Designing a minibinder against heme-binding protein

The target is heme-binding protein, with this sequence: MSTHNDTPRPCMAIANQQLTLDQVQAAMKAMMEQAQATSETPVCMAIVDASGNMEAFAKMNNARVFTRRHAVRKAYTSAILGINSGDWGQNMSNIGQSVSENGDPMVTYEQGGVSIIKDGMILGGIGVGGIRGHNADEELAKVGLAAMGL

The starting binder has this sequence: MEPEFPFSLRSFLRLRDLLQQSEDPRAASLAIQFFAPNMPISSSGRYSEEELEEFFEEFLEYAKKHNIDEEWAKRALEKLKAILESS

Structure prediction before any mutation:
């Protein structure tokens, strides 16, 4: 690429659109600590950026493969759609749509994904899987979101 | 009552791709947040032309509330309408 292709000066706005490592690490730490203290089952957690690319992933020992993959899909869904994956799933259930009717196999209907939004900007998504209970995965993802200090 | 304008996940993803090419990334992000939850993907969730116009007016009010440029917002709706008509 030519070195003469300068980015115009909305660069400050573009720079403000990314998760920092400190934010990602704080969220992962808070979620893992709470999961270890409270969950009876192995938990997986993932954070992705606004494009759905992986920022972080962690799993408790003995987490099932489905749970691991599903946490990533929940994070992805929330990042791509800008809406918590459980809320997205409720919309689909209300109109009778199944996962097989999606145009993107990474999208999931299940609760546990939380969109990361700051000042109107979608910065990414957090996804959690493996916790028993109504919306329990989503509640842990919200702990991660809160720890980011946005 | 036959739905006329299906707004599917595929149509939303096409719209998302177009909006993300925008010179106004904040407007694009806010528009995504409005459009995603209002996506009627099943045959029972399709908009009539009248319902689509009401949805467009709701978006324009949302855009005004969030200080999104009016001309940008109208172009986003024209992109959406073109995608829906080609579906």
């Amino acid at each position: 690429m030519s070195t003469h292709n300068d980015t115009p000066r909305p660069c400050m706005a573009i720079a403000n659109q990314q998760l920092t490592l400190d934010q990602v690490q704080a969220a992962m730490k808070a979620m893992m600590e709470q999961a270890q203290a409270t969950s009876e089952t192995p938990v997986c957690m993932a954070i992705v950026d606004a494009s759905g690319n992986m920022e972080a992933f962690a799993k408790m020992n003995n987490a099932r493969v489905f749970t691991r993959r599903h946490a990533v899909r929940k994070a992805y869904t929330s990042a791509i759609l800008g809406i918590n994956s459980g809320d997205w799933g409720q919309n689909m259930s209300n109109i009778g749509q199944s996962v097989s009717e999606n145009g993107d196999p990474m999208v999931t209907y299940e609760q546990g994904g939380v969109s990361i939004i700051k000042d109107g900007m979608i910065l990414g998504g957090i996804g959690v899987g493996g916790i028993r209970g109504h919306n329990a995965d989503e509640e842990l993802a919200k702990v991660g979101l809160a720890a980011m200090g946005l | 009552m036959e739905p006329e304008f299906p707004f599917s996940l595929r149509s939303f993803l096409r719209l998302r791709d177009l909006l993300q090419q925008s010179e106004d990334p904040r407007a694009a992000s806010l528009a995504i947040q409005f459009f995603a939850p209002n996506m009627p993907i099943s045959s029972s969730g399709r908009y009539s032309e009248e319902e689509l116009e009401e949805f467009f007016e709701e978006f324009l009010e949302y855009a005004k509330k969030h200080n999104i440029d009016e001309e940008w917002a109208k172009r986003a709706l024209e992109k959406l309408k073109a995608i829906l008509e080609s579906s």

All structures and binding effects here come from computation, not measurement.

After L13I, S29E and S44L, the first candidate is predicted to bind far more loosely than the starting design, which remains the reference. The model cannot place it reliably. In the reference, S29 on the binder's helix 2 hydrogen bonds to the backbone of target G120 and I122, while L13 and S44 contribute little. A longer, charged glutamate may not fit so near that backbone, though no swap is tested alone.

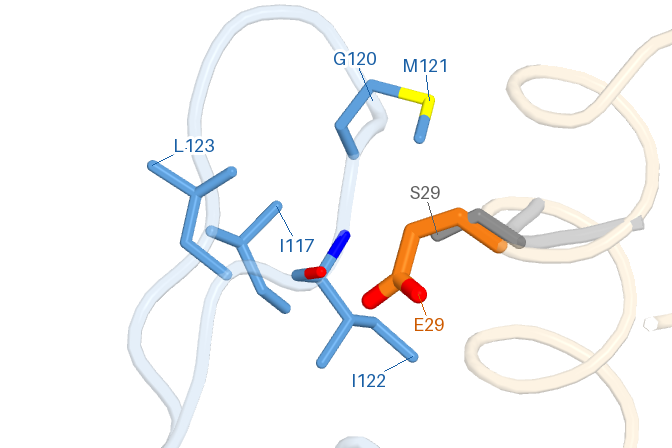
S29E overlaid on the reference pose near target G120, M121 and I122, with the old side chain gray, the new one orange and target residues blue. These views use one predicted model apiece and draw its polar contacts as dashes; some don't hold up in repeat predictions, and the text doesn't count them.

L30F, M39I and I41Y in the binder leave predicted binding about as is. F30 still rests on target G120, and I39 on target W88. Y41 reaches target I95, which isoleucine only grazes. These positions seem to tolerate other bulky side chains, but the swaps are not kept.

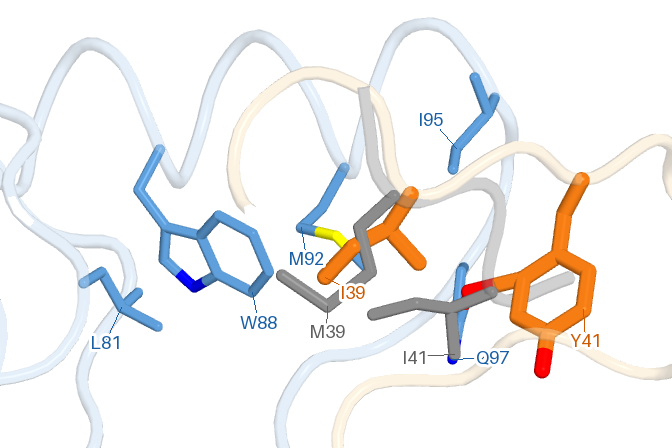
M39I and I41Y near target W88, M92 and I95.

Our model estimates that L9R with R16F greatly diminishes binding, and it finds no dependable pose. Both sites are on the binder's helix 1. L9 lies against target W88, N102 and V107, a largely nonpolar patch where a charge is probably costly. R16 hydrogen bonds to the backbone of target A50 and I80, which a phenylalanine side chain cannot do.

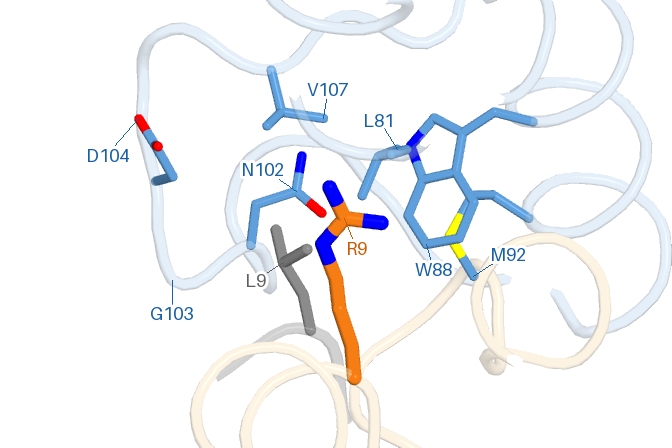
L9R overlaid on the reference pose near target W88, N102 and V107.

Per the model, binding after L9M and Q33R moves far downward from the reference, with the placement uncertain. Methionine preserves the greasy character of binder position 9. Q33 on helix 2 fits against target I117 and I122 and hydrogen bonds to the G120 backbone, so a longer, charged arginine looks like the more disruptive swap.

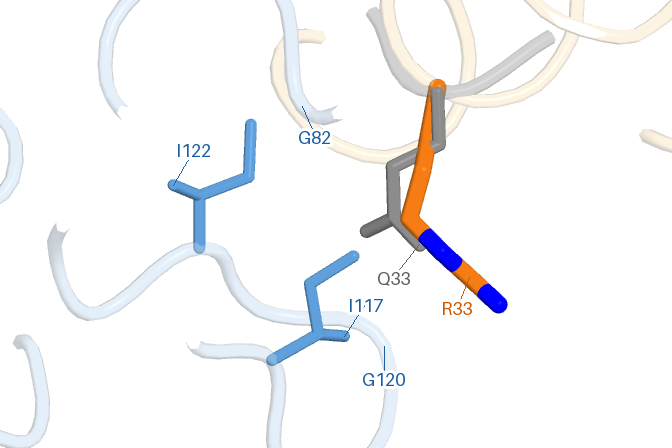
Q33R near target I117, G120 and I122.

Computationally, the candidate carrying L9I, L13F and I32F binds much less favorably than the reference. All the swaps stay hydrophobic, yet no convincing complex forms. Shape may be the problem: isoleucine branches close to the backbone beside target W88, and phenylalanine adds bulk near target I80 and I122.

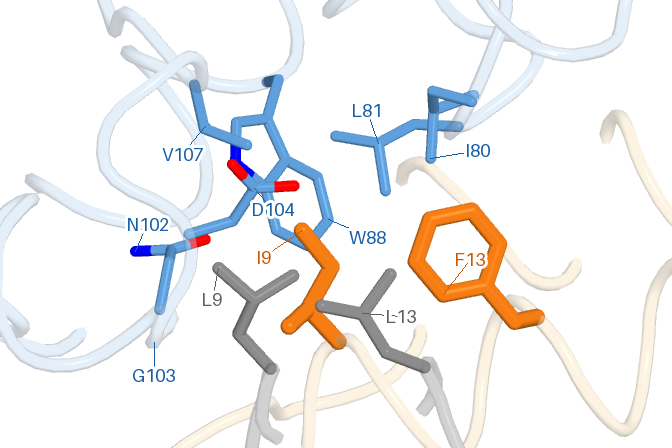
L9I and L13F near target I80, W88, D104 and V107.

After L13A and R16Q, the binder is expected to bind far more loosely, and its position is unresolved. Alanine shortens a side chain that only brushes target I80 and D104. Glutamine can donate hydrogen bonds, but may be too short to replace those that arginine makes to the target backbone.

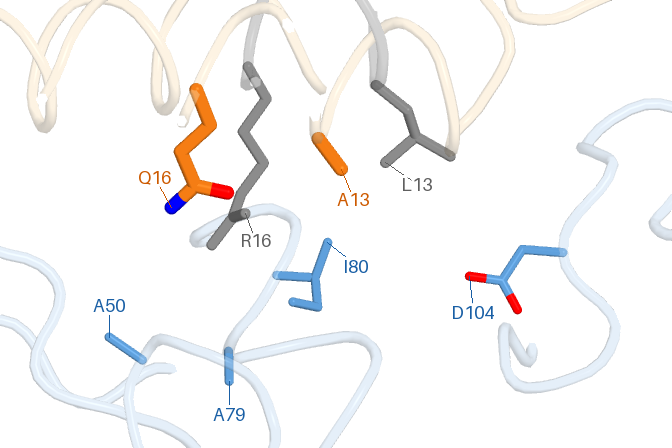
R16Q and L13A near target A50, I80 and D104.

R16L, R26V and P37A in the binder sharply weaken predicted binding and leave no trustworthy pose. Leucine has no side-chain donor for target A50 or I80. The other swaps alter residues lying against target M121 and I83, respectively, so the loss cannot be assigned to position 16 alone.

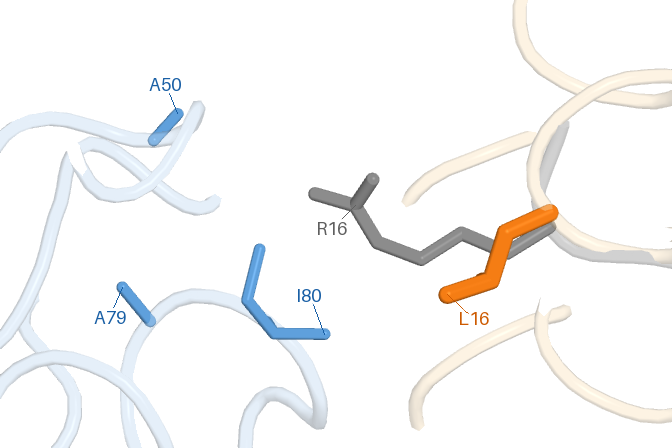
R16L overlaid on the reference pose near target A50, A79 and I80.

Our model estimates that A36S with S44K boosts binding, and this candidate becomes the reference. On helix 2, S36 keeps alanine's contact with target L81 and adds a hydrogen bond to its backbone, plausibly because a hydroxyl needs little extra room. K44, in a binder loop, has no consistent partner in this pose. Binder L13 also settles against target D104.

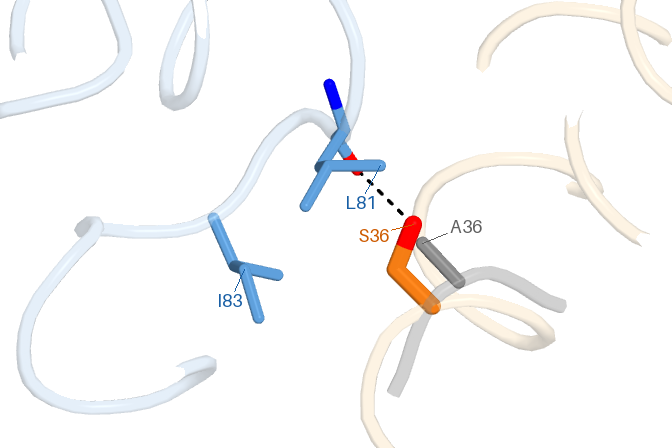
A36S near target L81 and I83.

Per the model, binding after F12Y, Q33S and I41Q drops steeply, and no reliable pose emerges. Serine probably cannot span the gap that Q33 fills between target I117, I122 and G120. The other swaps add polar groups beside hydrophobic target residues, L81 for position 12 and I95 for position 41.

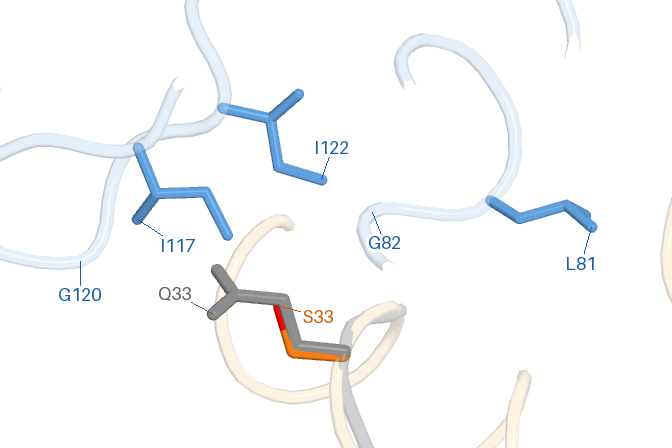
Q33S overlaid on the reference pose near target I117, G120 and I122.

Computationally, the candidate with S8R, R10Y and L13Q binds unfavorably compared with the reference. Binder positions 8 and 10 lose their faint contact with target N102. Q13 trades leucine's packing against target D104 for a hydrogen bond, which may gain little because water can satisfy both partners.

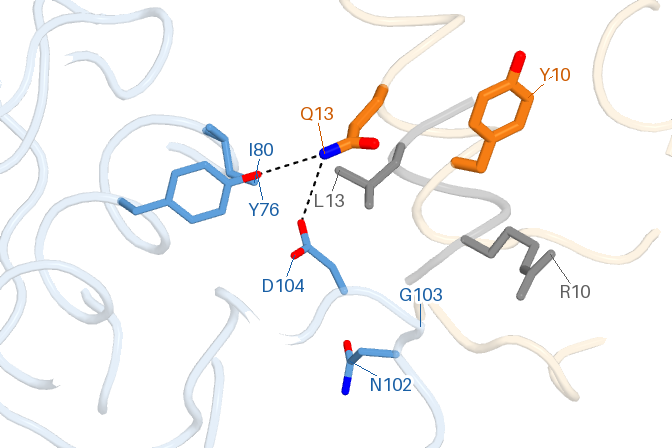
L13Q and R10Y near target N102, G103 and D104.

After L9M and P37K, the binder is predicted to bind more tightly, and both swaps enter the reference. Flexible M9 keeps target W88 and V107 and also reaches L81 and N102. K37 holds proline's contact with target I83, while the backbone hydrogen bond to target N91 passes to binder S36. L9M also appears in the pairing with Q33R, which now points to the arginine as the trouble there.

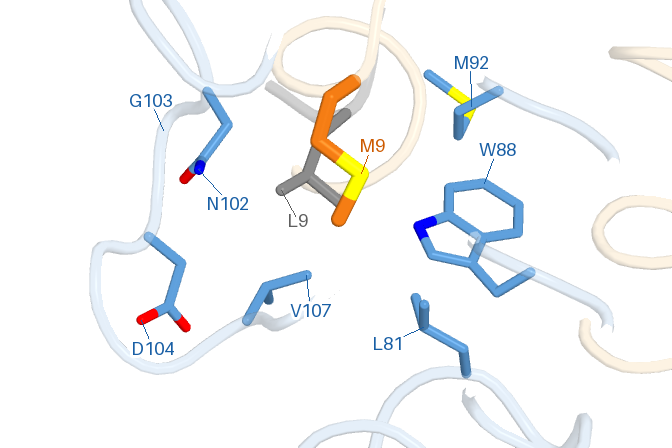
L9M near target L81, W88, N102 and V107.

R16M and P40G in the binder greatly weaken predicted binding. M16 loses arginine's hydrogen bonds and has no lasting target contact, so length alone seems insufficient. In the loop, P40 sits against target W88, N91 and M92, whereas glycine offers little surface and more flexibility. Binder M9 also slips off target L81 and V107.

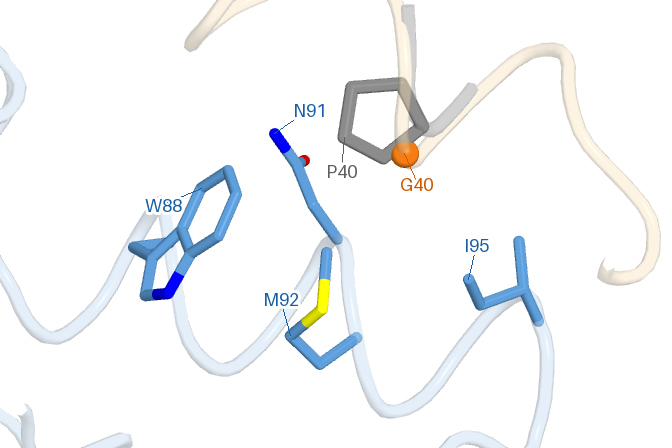
P40G near target W88, N91, M92 and I95.

Our model estimates that S11K, P25Q and S29G together boost binding, making this the new reference. Q25 on helix 2 lies against target Q17 and M121, where proline only skims M121. G29 gives up serine's hydrogen bonds, and K11 has no regular partner. The pose shifts, perhaps helped by the room glycine leaves: binder R16 gains a hydrogen bond to the target A79 backbone, Q33 meets target G82, and S42 bonds to target Q97. These gains apparently outweigh the contacts lost by binder M9, L13 and R26.

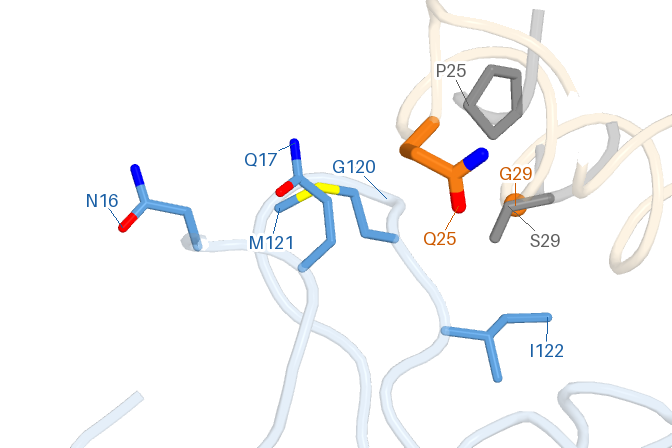
S29G and P25Q near target Q17, G120, M121 and I122.

Per the model, binding after R16W, I41Q and S42H moves far downward. W16 keeps the backbone hydrogen bond to target I80 but loses those to A50 and A79, consistent with tryptophan having only one donor. Q41 leaves target W88 to bond with N91, and H42 loses target Q97. The salt bridge that binder K44 forms with target E101 in the reference also disappears.

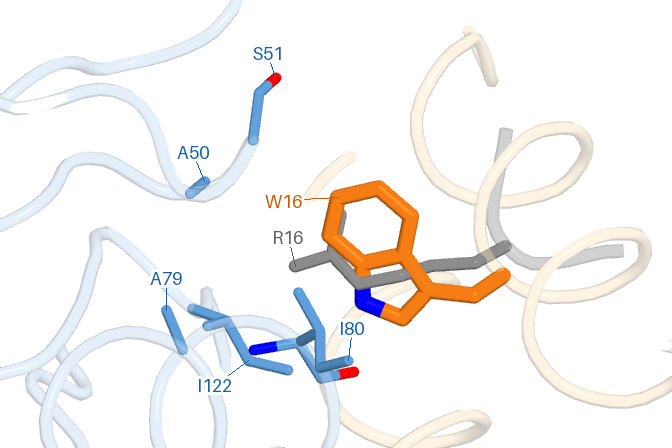
R16W near target A50, A79 and I80.

Computationally, the candidate carrying L13F, I32L and K37Y binds less favorably than the reference. Each new side chain touches more of the target: F13 covers I80, L81, D104 and V107, L32 adds L81, and Y37 hydrogen bonds to D87. However, the pose shifts, separating binder R16 from target A79, Q25 from target Q17, and S36 from its packing against target L81. The added bulk may displace more valuable contacts than it creates.

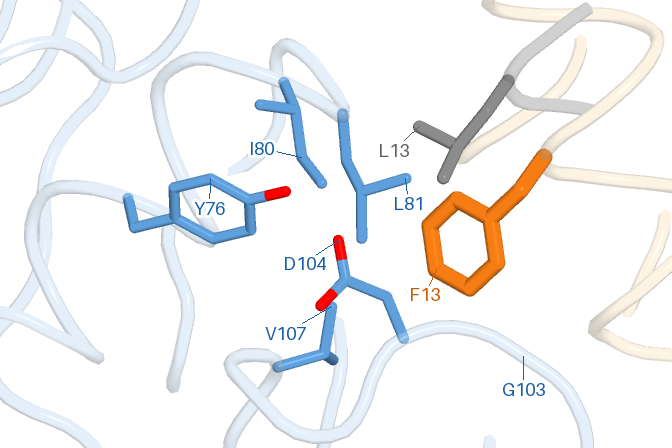
L13F near target I80, L81, D104 and V107.

After E23G, I32V and F55I, the binder is predicted to bind more tightly, and the reference takes all these swaps. The smaller V32 retains contact with target I122. Positions 23, in a loop, and 55, on helix 3, stay off the target. Binder Q25 gains contact with target N16 and a hydrogen bond to the Q17 backbone, so the benefit may be indirect, through the way helix 2 sits.

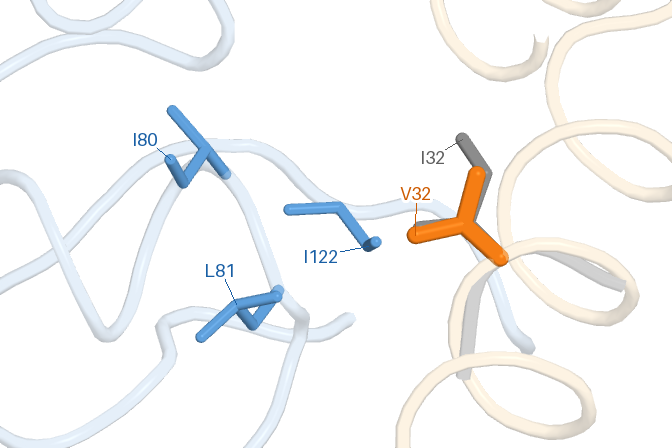
I32V near target I80, L81 and I122.

F12Y, L13V and Q20K, all on the binder's helix 1, strongly weaken predicted binding. Y12 keeps target I80 and L81 and adds a hydrogen bond to the I80 backbone. V13 withdraws from the target, K20 merely brushes target S51, and binder Q33 loses target G82. These modest contact changes do not explain so large a fall.

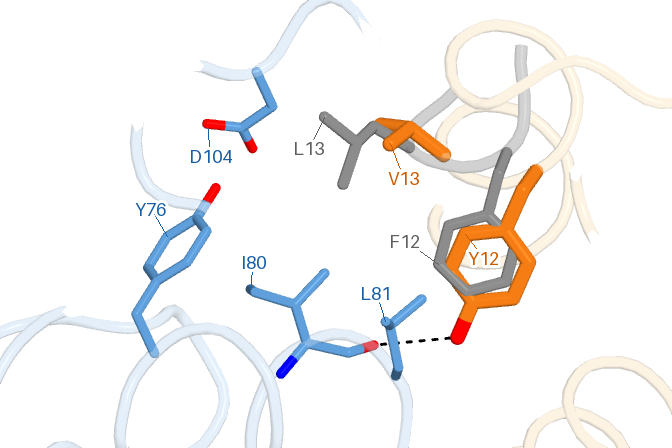
F12Y and L13V near target I80, L81 and D104.

Our model estimates that Q20L, Q25Y and Q33Y greatly diminish binding, leaving the placement in doubt. Q20 hardly reaches the target, but Q25 and Q33 hydrogen bond to the backbone of target Q17 and G120, respectively. Rigid tyrosine rings probably cannot reproduce the fit of these flexible amides.

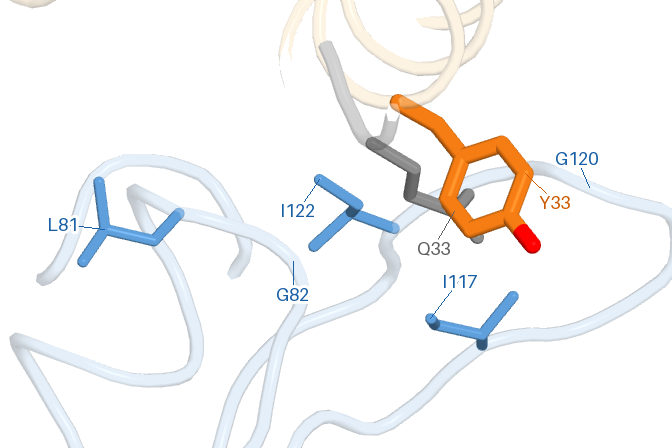
Q33Y near target G82, I117, G120 and I122.

Per the model, binding after D17E and E57Q moves neither clearly up nor down, and the reference stays. These binder positions, on helices 1 and 3, make no sustained target contact before or after the swaps.

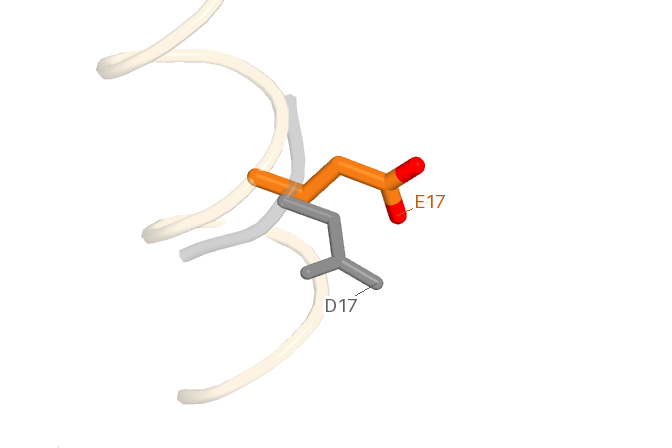
D17E, with no target residue close enough to be drawn.

The best design carries L9M, S11K, E23G, P25Q, S29G, I32V, A36S, P37K, S44K and F55I. It is predicted to bind far better than the start, with a confidently modelled interface.

Its sequence is: MEPEFPFSMRKFLRLRDLLQQSGDQRAAGLAVQFFSKNMPISSKGRYSEEELEEIFEEFLEYAKKHNIDEEWAKRALEKLKAILESS

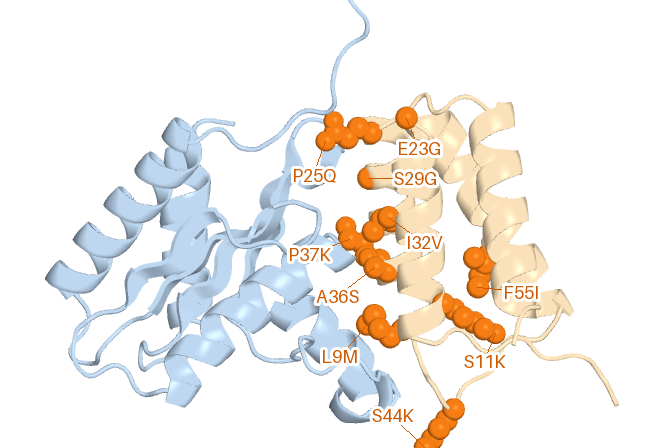
The final complex, with the target pale blue, the binder pale orange and side chains that differ from the start as orange spheres.

The predictions favor a binder that hydrogen bonds to the target's backbone while covering nearby hydrophobic side chains. On helix 1, that means arginine at 16 for target A50, A79 and I80, phenylalanine at 12 against target I80 and L81, and methionine at 9 against target W88. On helix 2, glutamines at 25 and 33 reach the backbone of target Q17 and G120, and serine at 36 reaches that of target L81. Small residues suit this helix near target G120 to I122, with glycine at 29 and valine at 32, while lysine at 37 covers target I83. In the following loop, P40 rests on target I95, S42 bonds to target Q97, and K44 pairs with target E101.

The predictions argue against replacing binder R16 or Q33, as every such candidate fares far worse. Candidates that replace F12 or L13, or put glutamate at 29 or glutamine at 41, also lose ground. Swaps always come in groups here, so these are patterns rather than isolated effects. An extra hydrogen bond or a larger ring does not by itself improve predicted binding, especially when existing contacts with the target backbone are lost.